Editing a nanobody against leukocyte cell-derived chemotaxin 2

A lysine on a loop of leukocyte cell-derived chemotaxin 2 offers a binder two kinds of chemistry at once: a charged tip to pair with and a hydrocarbon stem to lean on. Our starting design, a nanobody of 117 residues, uses both. All the structures and binding outcomes here come from computation, and none has been measured.

The target sequence: MLLWWWWCLSQGRTHQGLDIVCADGSTVYAPFDVVLNGVLTVYGNPSTAQRIINTGINLQGEGLCFKLFYVSPVQTSGLIRKGQKIGTMLPMQRTYPGITSHVHVQMCDKSDPTRYF

The starting nanobody: QVQLVESGGGLVQPGGSLRLSCAASRSIDNDYDVGWYRQAPGKERESVASHDTTNFIFYADSVKGRFTISRDNAKNTVYLQMNSLKPEDTAVYYCTTEDPLFSDESWGQGTQVTVSS

Modelled complex:
């Protein structure tokens, strides 16, 4: 059984991140209770295409510090309980038509995210 | 595709300093995660320092206060300043880059750092 926050299926990873396949506009849910610790700007000097998807979220929960990229959050801060909406996947294919749309997960300490998700 | 070439490794006495350089084949401004990993014989590869696209800087606990990651965007070069070196720092050091959107990692061939009396 897929976890509810895995509404989007996992597909790719590197030493530095985990990509979770997720259709543009999909709702992203909390896999456990999380605290939103602010909105991220993913790229400091974004291209025109990158500006469309240039939002992410700082999160803490279950003793973890991690980031989601390419997600527009429902709020800038505060507690979101397991199973509640964290945000909405940004329209990645609008600006990168050949890409498989995804959320990028990255740990604050650069550990392998697949150990936790 | 980014090509990376490390330099600056060598043999140094405990307490000494080295500055590693990583030259990239094209621009690696703040649009790329950059980092340094190391691998000692018989050990797993570990992240030493990183500077992600959100401008967050990570250091491994074993190197905090001794190592500093930096970039020179005009030269497309990433640096690792290593001070107060210890025998435990002996390893092959690898420079890495990644665009988190495409999860496209690039790795250098590595440069040997040996700390011994």
């Amino acid at each position: 059984m897929l976890l509810w926050w895995w509404w989007c299926l996992s597909q790719g990873r590197t030493h530095q991140g985990l990509d979770i396949v997720c259709a543009d506009g999909s709702t992203v849910y909390a896999p456990f209770d999380v605290v939103l610790n602010g909105v991220l700007t993913v790229y400091g000097n974004p291209s025109t295409a990158q500006r469309i998807i240039n939002t992410g979220i700082n999160l803490q929960g279950e003793g973890l510090c991690f980031k989601l990229f390419y997600v527009s959050p429902v709020q800038t801060s505060g507690l979101i309980r397991k199973g509640q909406k964290i945000g909405t996947m940004l329209p990645m294919q609008r600006t990168y038509p050949g890409i498989t749309s995804h959320v990028h997960v990255q740990m604050c300490d650069k550990s392998d995210p697949t150990r936790y998700f | 595709q980014v090509q990376l070439v490390e330099s600056g490794g060598g043999l140094v006495q405990p307490g000494g300093s080295l500055r590693l350089s990583c030259a990239a084949s094209r621009s690696i401004d703040n649009d790329y995660d950059v980092g340094w990993y190391r691998q000692a014989p018989g050990k797993e590869r570990e992240s030493v320092a990183s500077h992600d696209t959100t401008n967050f800087i990570f250091y491994a606990d074993s190197v905090k206060g001794r190592f500093t990651i930096s970039r020179d965007n005009a030269k497309n070069t990433v640096y690792l300043q290593m001070n107060s070196l210890k025998p435990e720092d002996t390893a092959v050091y690898y420079c890495t880059t990644e665009d988190p959107l495409f999860s496209d990692e690039s790795w250098g061939q590595g440069t040997q750092v040996t700390v011994s009396s």

Residues are numbered sequentially along each chain, with no antibody numbering scheme. The lysine is the target's K110, which forms a salt bridge with binder D33 and rests against binder S50 and F58. The binder's third binding loop, CDR3, lays P100, L101 and F102 across a largely hydrophobic patch of the target. Each mutant is made from the best design so far, called the reference, and compared with it.

What does T54S do to the binder's predicted affinity for the target? It lowers it. In CDR2, T54 rests against the target's V42 and F69. Serine, lacking threonine's methyl group, gives up that packing and hydrogen bonds to the backbone of target T41. Among other shifts, binder D52 loses its hydrogen bond to target Q106. The new contacts apparently fail to repay the losses, and the starting design stays the reference.

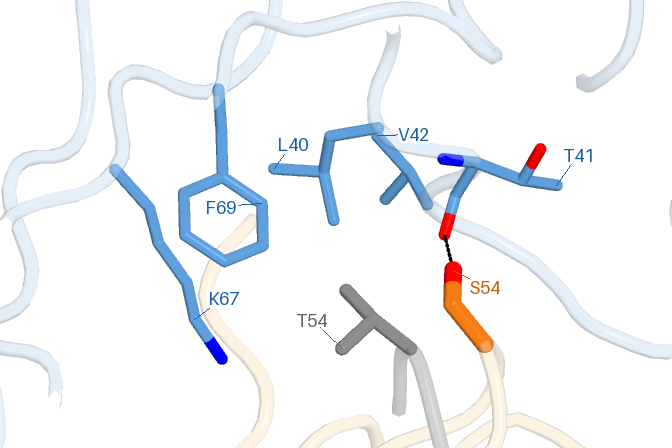
T54S beside target T41, V42 and F69, with the old side chain in gray, the new one in orange and target residues in blue. Dashes in these pictures mark polar contacts in a single prediction; the text follows the consensus of the predictions, so the two can differ.

How should the mutant with T97I and D99E rank against the reference in predicted binding? Far below it. Both CDR3 residues start at the fringe of the interface, T97 grazing target Q16 and D99 grazing target Y43. The mutant cannot be placed on the target with confidence, and such faint contacts do not explain why. One or both edits may disturb the loop's shape.

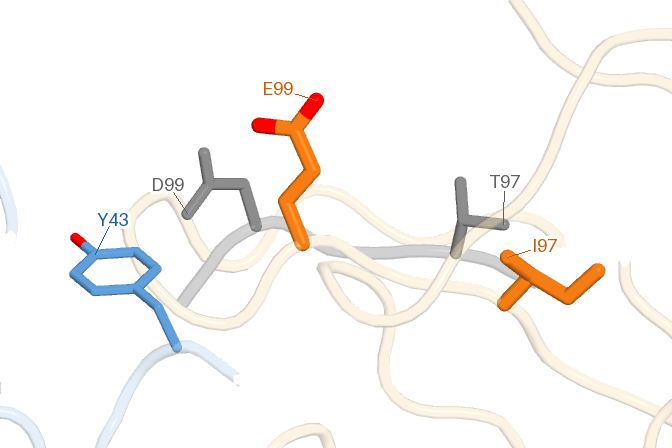
D99E and T97I, shown with target Y43.

Is the computed effect of D52E with L101F on affinity positive, negative, or null? Strongly negative. D52 in CDR2 forms a salt bridge with target K67 and a hydrogen bond with target Q106. L101 nestles in a pocket of the target's I53, Y70, M92, Y96 and I99. Both edits keep the general chemistry while adding bulk, and no reliable binding arrangement emerges. Either could be too large for its place.

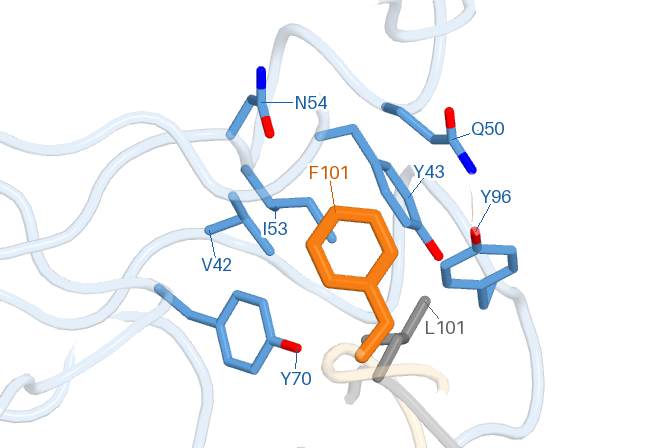
L101F among target residues including I53, Y70 and Y96.

Is predicted binding diminished in the D31L mutant? Yes, it is. D31 in CDR1 only brushes the target's Y43, N45 and Q50, and leucine settles against Q50. Elsewhere the binder picks up contacts with target H15 and Q16, but its D33 and S50 let go of target K110, and the hydrogen bond to target Q106 disappears. Those losses may outweigh the added packing.

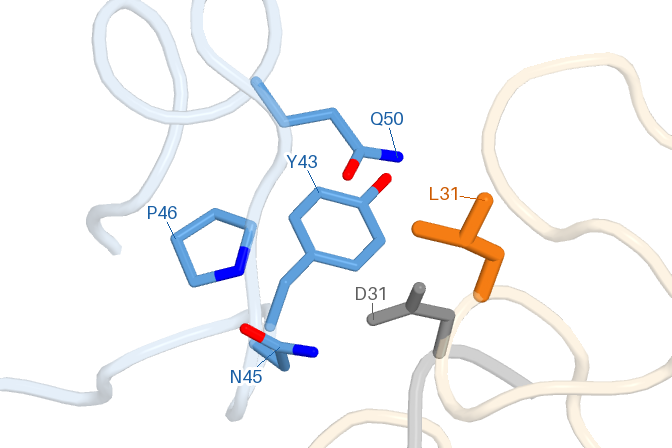
D31L near target Y43, N45 and Q50.

What verdict does L101V earn for binding the target? Very unfavourable; predicted binding drops sharply. Leucine reaches into the hydrophobic pocket while its backbone hydrogen bonds to target Y70 and H102. Valine is also hydrophobic, but it is shorter and branches next to the backbone, and this mutant finds no convincing position on the target. Shape seems to matter as well as greasiness.

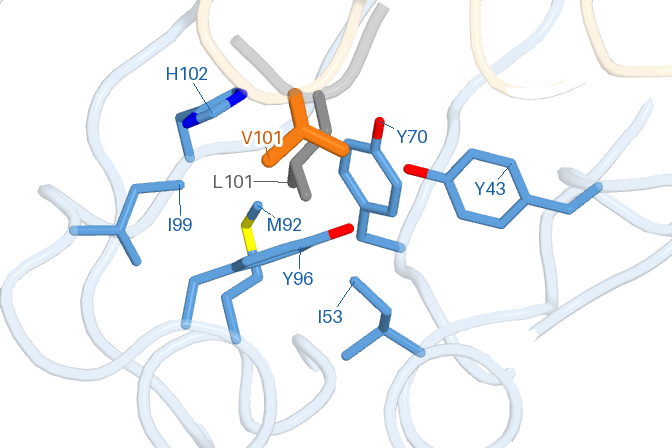
L101V with target I53, Y70, M92, Y96 and I99.

What does pairing T97S with L101V do to expected affinity? It lowers it greatly. Serine trims a CDR3 side chain that hardly meets target Q16, while valine again shortens the one in the pocket. The modelled complex is too uncertain to show new contacts. Since L101V alone has a similar outcome, we learn little about T97S.

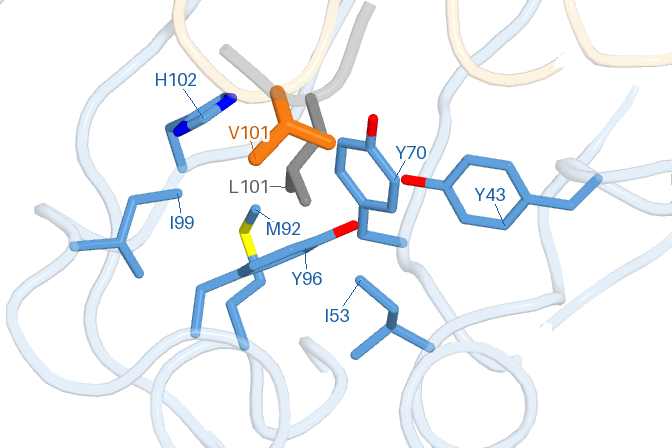
The L101V edit of this pair, surrounded by target I53, Y70, M92 and Y96.

Where does the mutant with T97R and L101R rank in modelled binding? Far below the reference. Long, positively charged side chains replace both the threonine near target Q16 and the leucine in the pocket, leaving no dependable fit. Burying a charge among the target's I53, M92 and I99 would probably be costly, though the two edits cannot be judged separately.

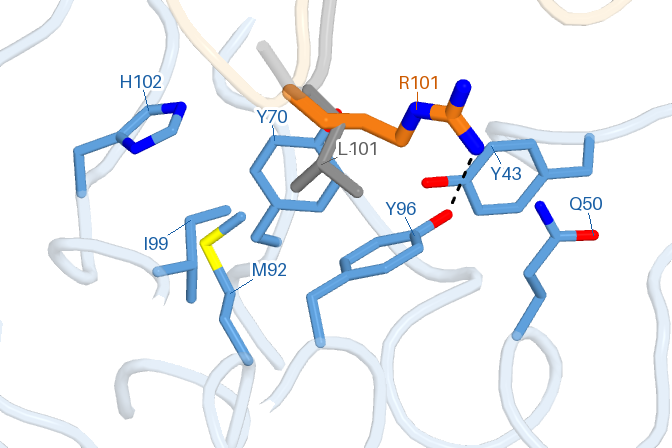
L101R alongside target Y70, M92, Y96 and I99.

Is the predicted effect of D31Y with P100E positive, negative, or null? Negative, by a wide margin. Binder D31 sits at the edge of the site, whereas P100 lies against the target's strand residues F69 and H104, with a backbone hydrogen bond to the latter. The mutant has no trustworthy placement. Glutamate removes proline's rigidity and brings a charge to an aromatic surface, a plausible cause, although the bulky tyrosine may contribute.

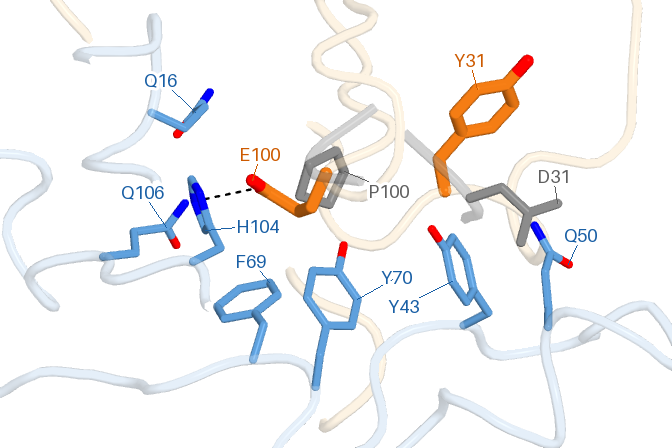
P100E and D31Y with target Y43, Q50, F69 and H104.

Does L101T diminish computed binding? Yes, severely. Threonine has roughly valine's shape, with a hydroxyl in place of one methyl, and it too leaves the binder without a clear seat on the target. It probably falls short of the pocket walls that leucine reaches, and its polar group is a poor match for target I53 and M92.

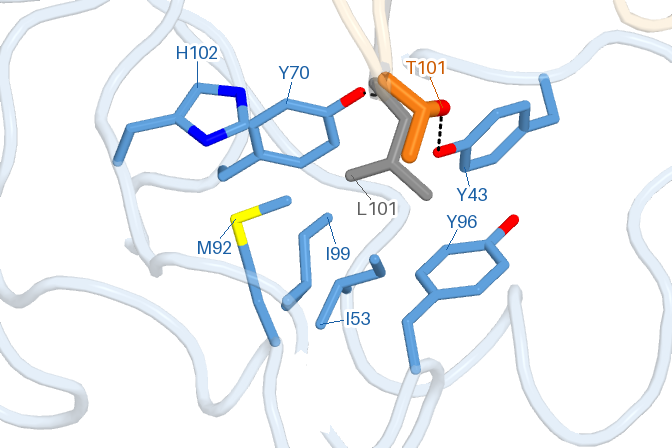
L101T amid target I53, Y70, M92, Y96 and I99.

What is the verdict on P100N with S103L? Very unfavourable; expected binding falls a long way. In the reference, the proline covers target F69 and H104, and S103, further along CDR3, hydrogen bonds to target D19. Asparagine is more flexible and polar than proline, and leucine's side chain cannot make that bond. With no credible complex to inspect, either loss could be responsible.

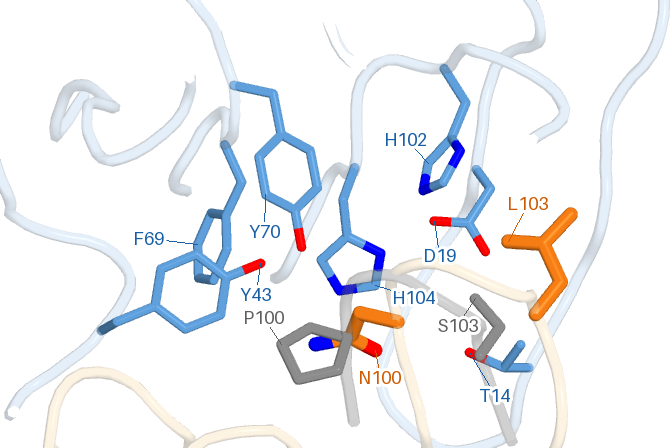
P100N and S103L near target D19, F69 and H104.

What does E98L do to predicted affinity? It raises it. E98 in CDR3 hydrogen bonds to target T14 and lies against both T14 and Q16, and leucine keeps only the Q16 contact. The gains come elsewhere: the backbone of binder T97 bonds to target Q16, and framework S47 meets target K110. The backbone bond from binder P100 also moves from target H104 to H102. An uncharged side chain may let the loop settle more comfortably. E98L is carried forward, and this mutant becomes the reference.

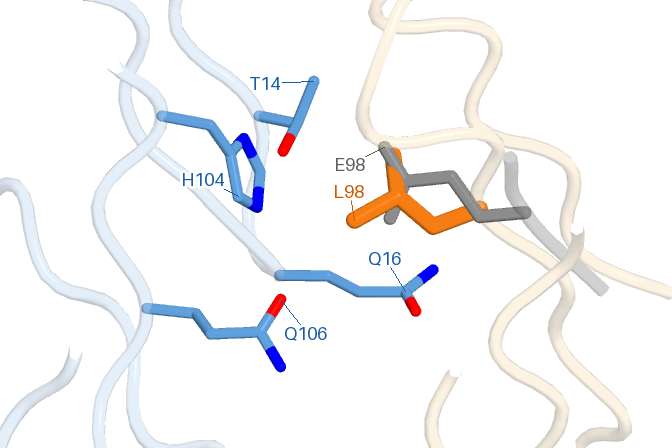
E98L with target T14, Q16, H104 and Q106.

How should the mutant with D31H and S106Y rank in computed binding? Below the reference. In the reference, binder D31 now hydrogen bonds to target Q50, while S106 in CDR3 skims target Q16. Neither new ring finds a lasting contact, and binder S50 slips away from target K110. Losing the Q50 bond may be part of the cost, but neither edit is tested alone.

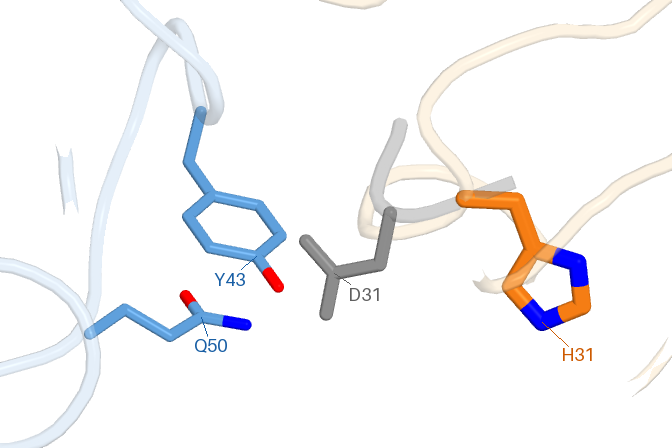
D31H beside target Y43 and Q50.

Is the effect of S106P on modelled affinity positive, negative, or null? Heavily negative. The serine scarcely reaches target Q16, so lost contact does not explain why the binder's placement becomes uncertain. Proline restricts the backbone and removes its amide hydrogen, which could distort the base of CDR3.

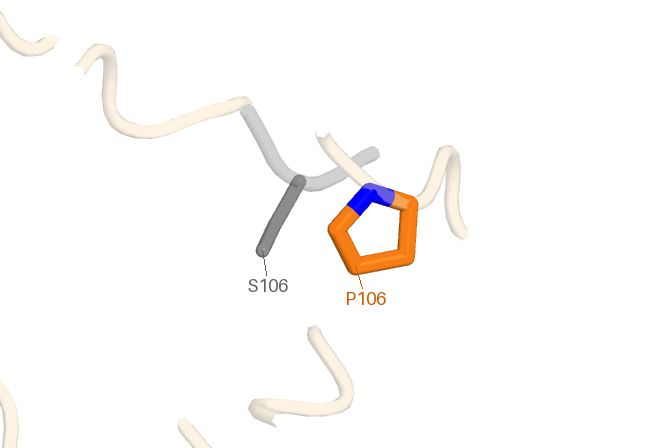
S106P laid onto the earlier design's pose, with no target residue close enough to draw.

Is expected binding diminished in the mutant with F56P and L101W? Yes, greatly. F56 in CDR2 makes only glancing contact with target K67 and C108, while L101 occupies the pocket. No well-defined complex is predicted after the edits. Tryptophan may overfill the pocket, proline may bend CDR2, or both.

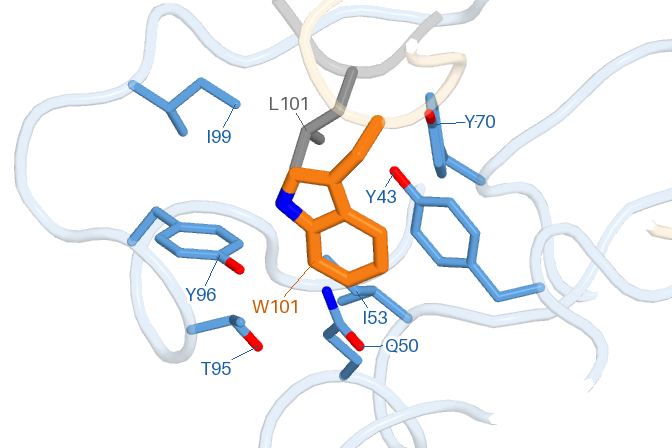
L101W among target Y43, I53, Y70, Y96 and I99.

What verdict goes to F58W with L98F? Very unfavourable; predicted binding goes down steeply. Tryptophan in CDR2 keeps F58's contacts with target D109 and K110, and phenylalanine in CDR3 reaches beyond target Q16 to T14 and H104. However, binder T97 loses its backbone bond to target Q16, and binder E105 loses both its bond to the target's H15 backbone and its contact with Q16. Extra bulk may displace these neighbours, so a side chain that touches more of the target need not help.

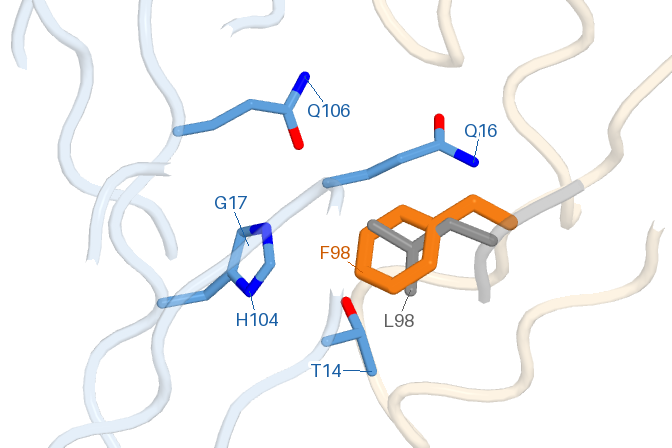
L98F with target T14, Q16 and H104.

What do T54S and T97S together do to predicted affinity? They raise it. In CDR2, S54 keeps the reference's backbone-to-backbone bond with target V42 but sheds threonine's packing against target L40, V42 and F69. In CDR3, S97 keeps the backbone bond to target Q16. The binder also loses its D52 salt bridge to target K67, its S50 contact with target K110 and its L101 backbone bond to target H102, so the contacts do not explain the gain. T54S alone hurt the starting design, and the difference here could come from T97S, the E98L background or the combination. Both edits are kept.

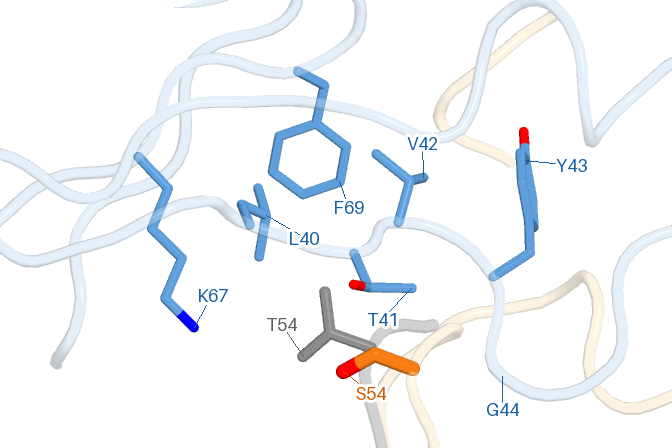
T54S beside target L40, V42 and F69.

The best design overall carries T54S, T97S and E98L, and is predicted to bind far better than the start.

Its sequence: QVQLVESGGGLVQPGGSLRLSCAASRSIDNDYDVGWYRQAPGKERESVASHDTSNFIFYADSVKGRFTISRDNAKNTVYLQMNSLKPEDTAVYYCTSLDPLFSDESWGQGTQVTVSS

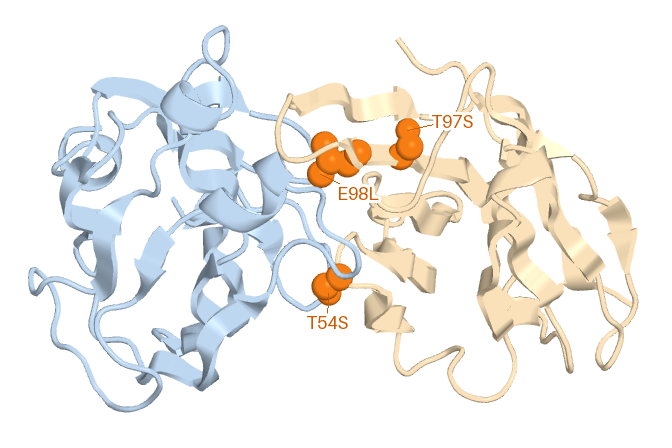
The whole final complex, with the target in pale blue, the binder in pale orange and the side chains changed by T54S, T97S and E98L as orange spheres.

The predictions favor a binder whose CDR3 closely fits the target's hydrophobic patch, with P100 against target F69 and H104, L101 in the pocket of target I53, Y70, M92, Y96 and I99, and an aromatic F102 against target Y96 and I99. Leucine is the best residue tried at binder position 101. Valine and threonine each fare far worse, as does every pair of edits that puts an aromatic residue or arginine there, or that replaces P100.

Around that core, the favored binder offers a small hydroxyl at S103 to target D19, and gathers a medium-sized, uncharged L98 with E105 and W107 along the target's T14 to Q16 loop. It meets target K110 with an acidic D33 and an aromatic F58, and target Q50 with D31. Its T53 and S54 bond to the target's backbone around V42, with serine at binder positions 54 and 97 supported only as a pair alongside L98. The predictions argue against proline at binder position 106, against enlarging positions 58 and 98 together, and against trading D31 for a bulkier residue. Most consistently, they argue against changing the size or polarity of the leucine in the pocket.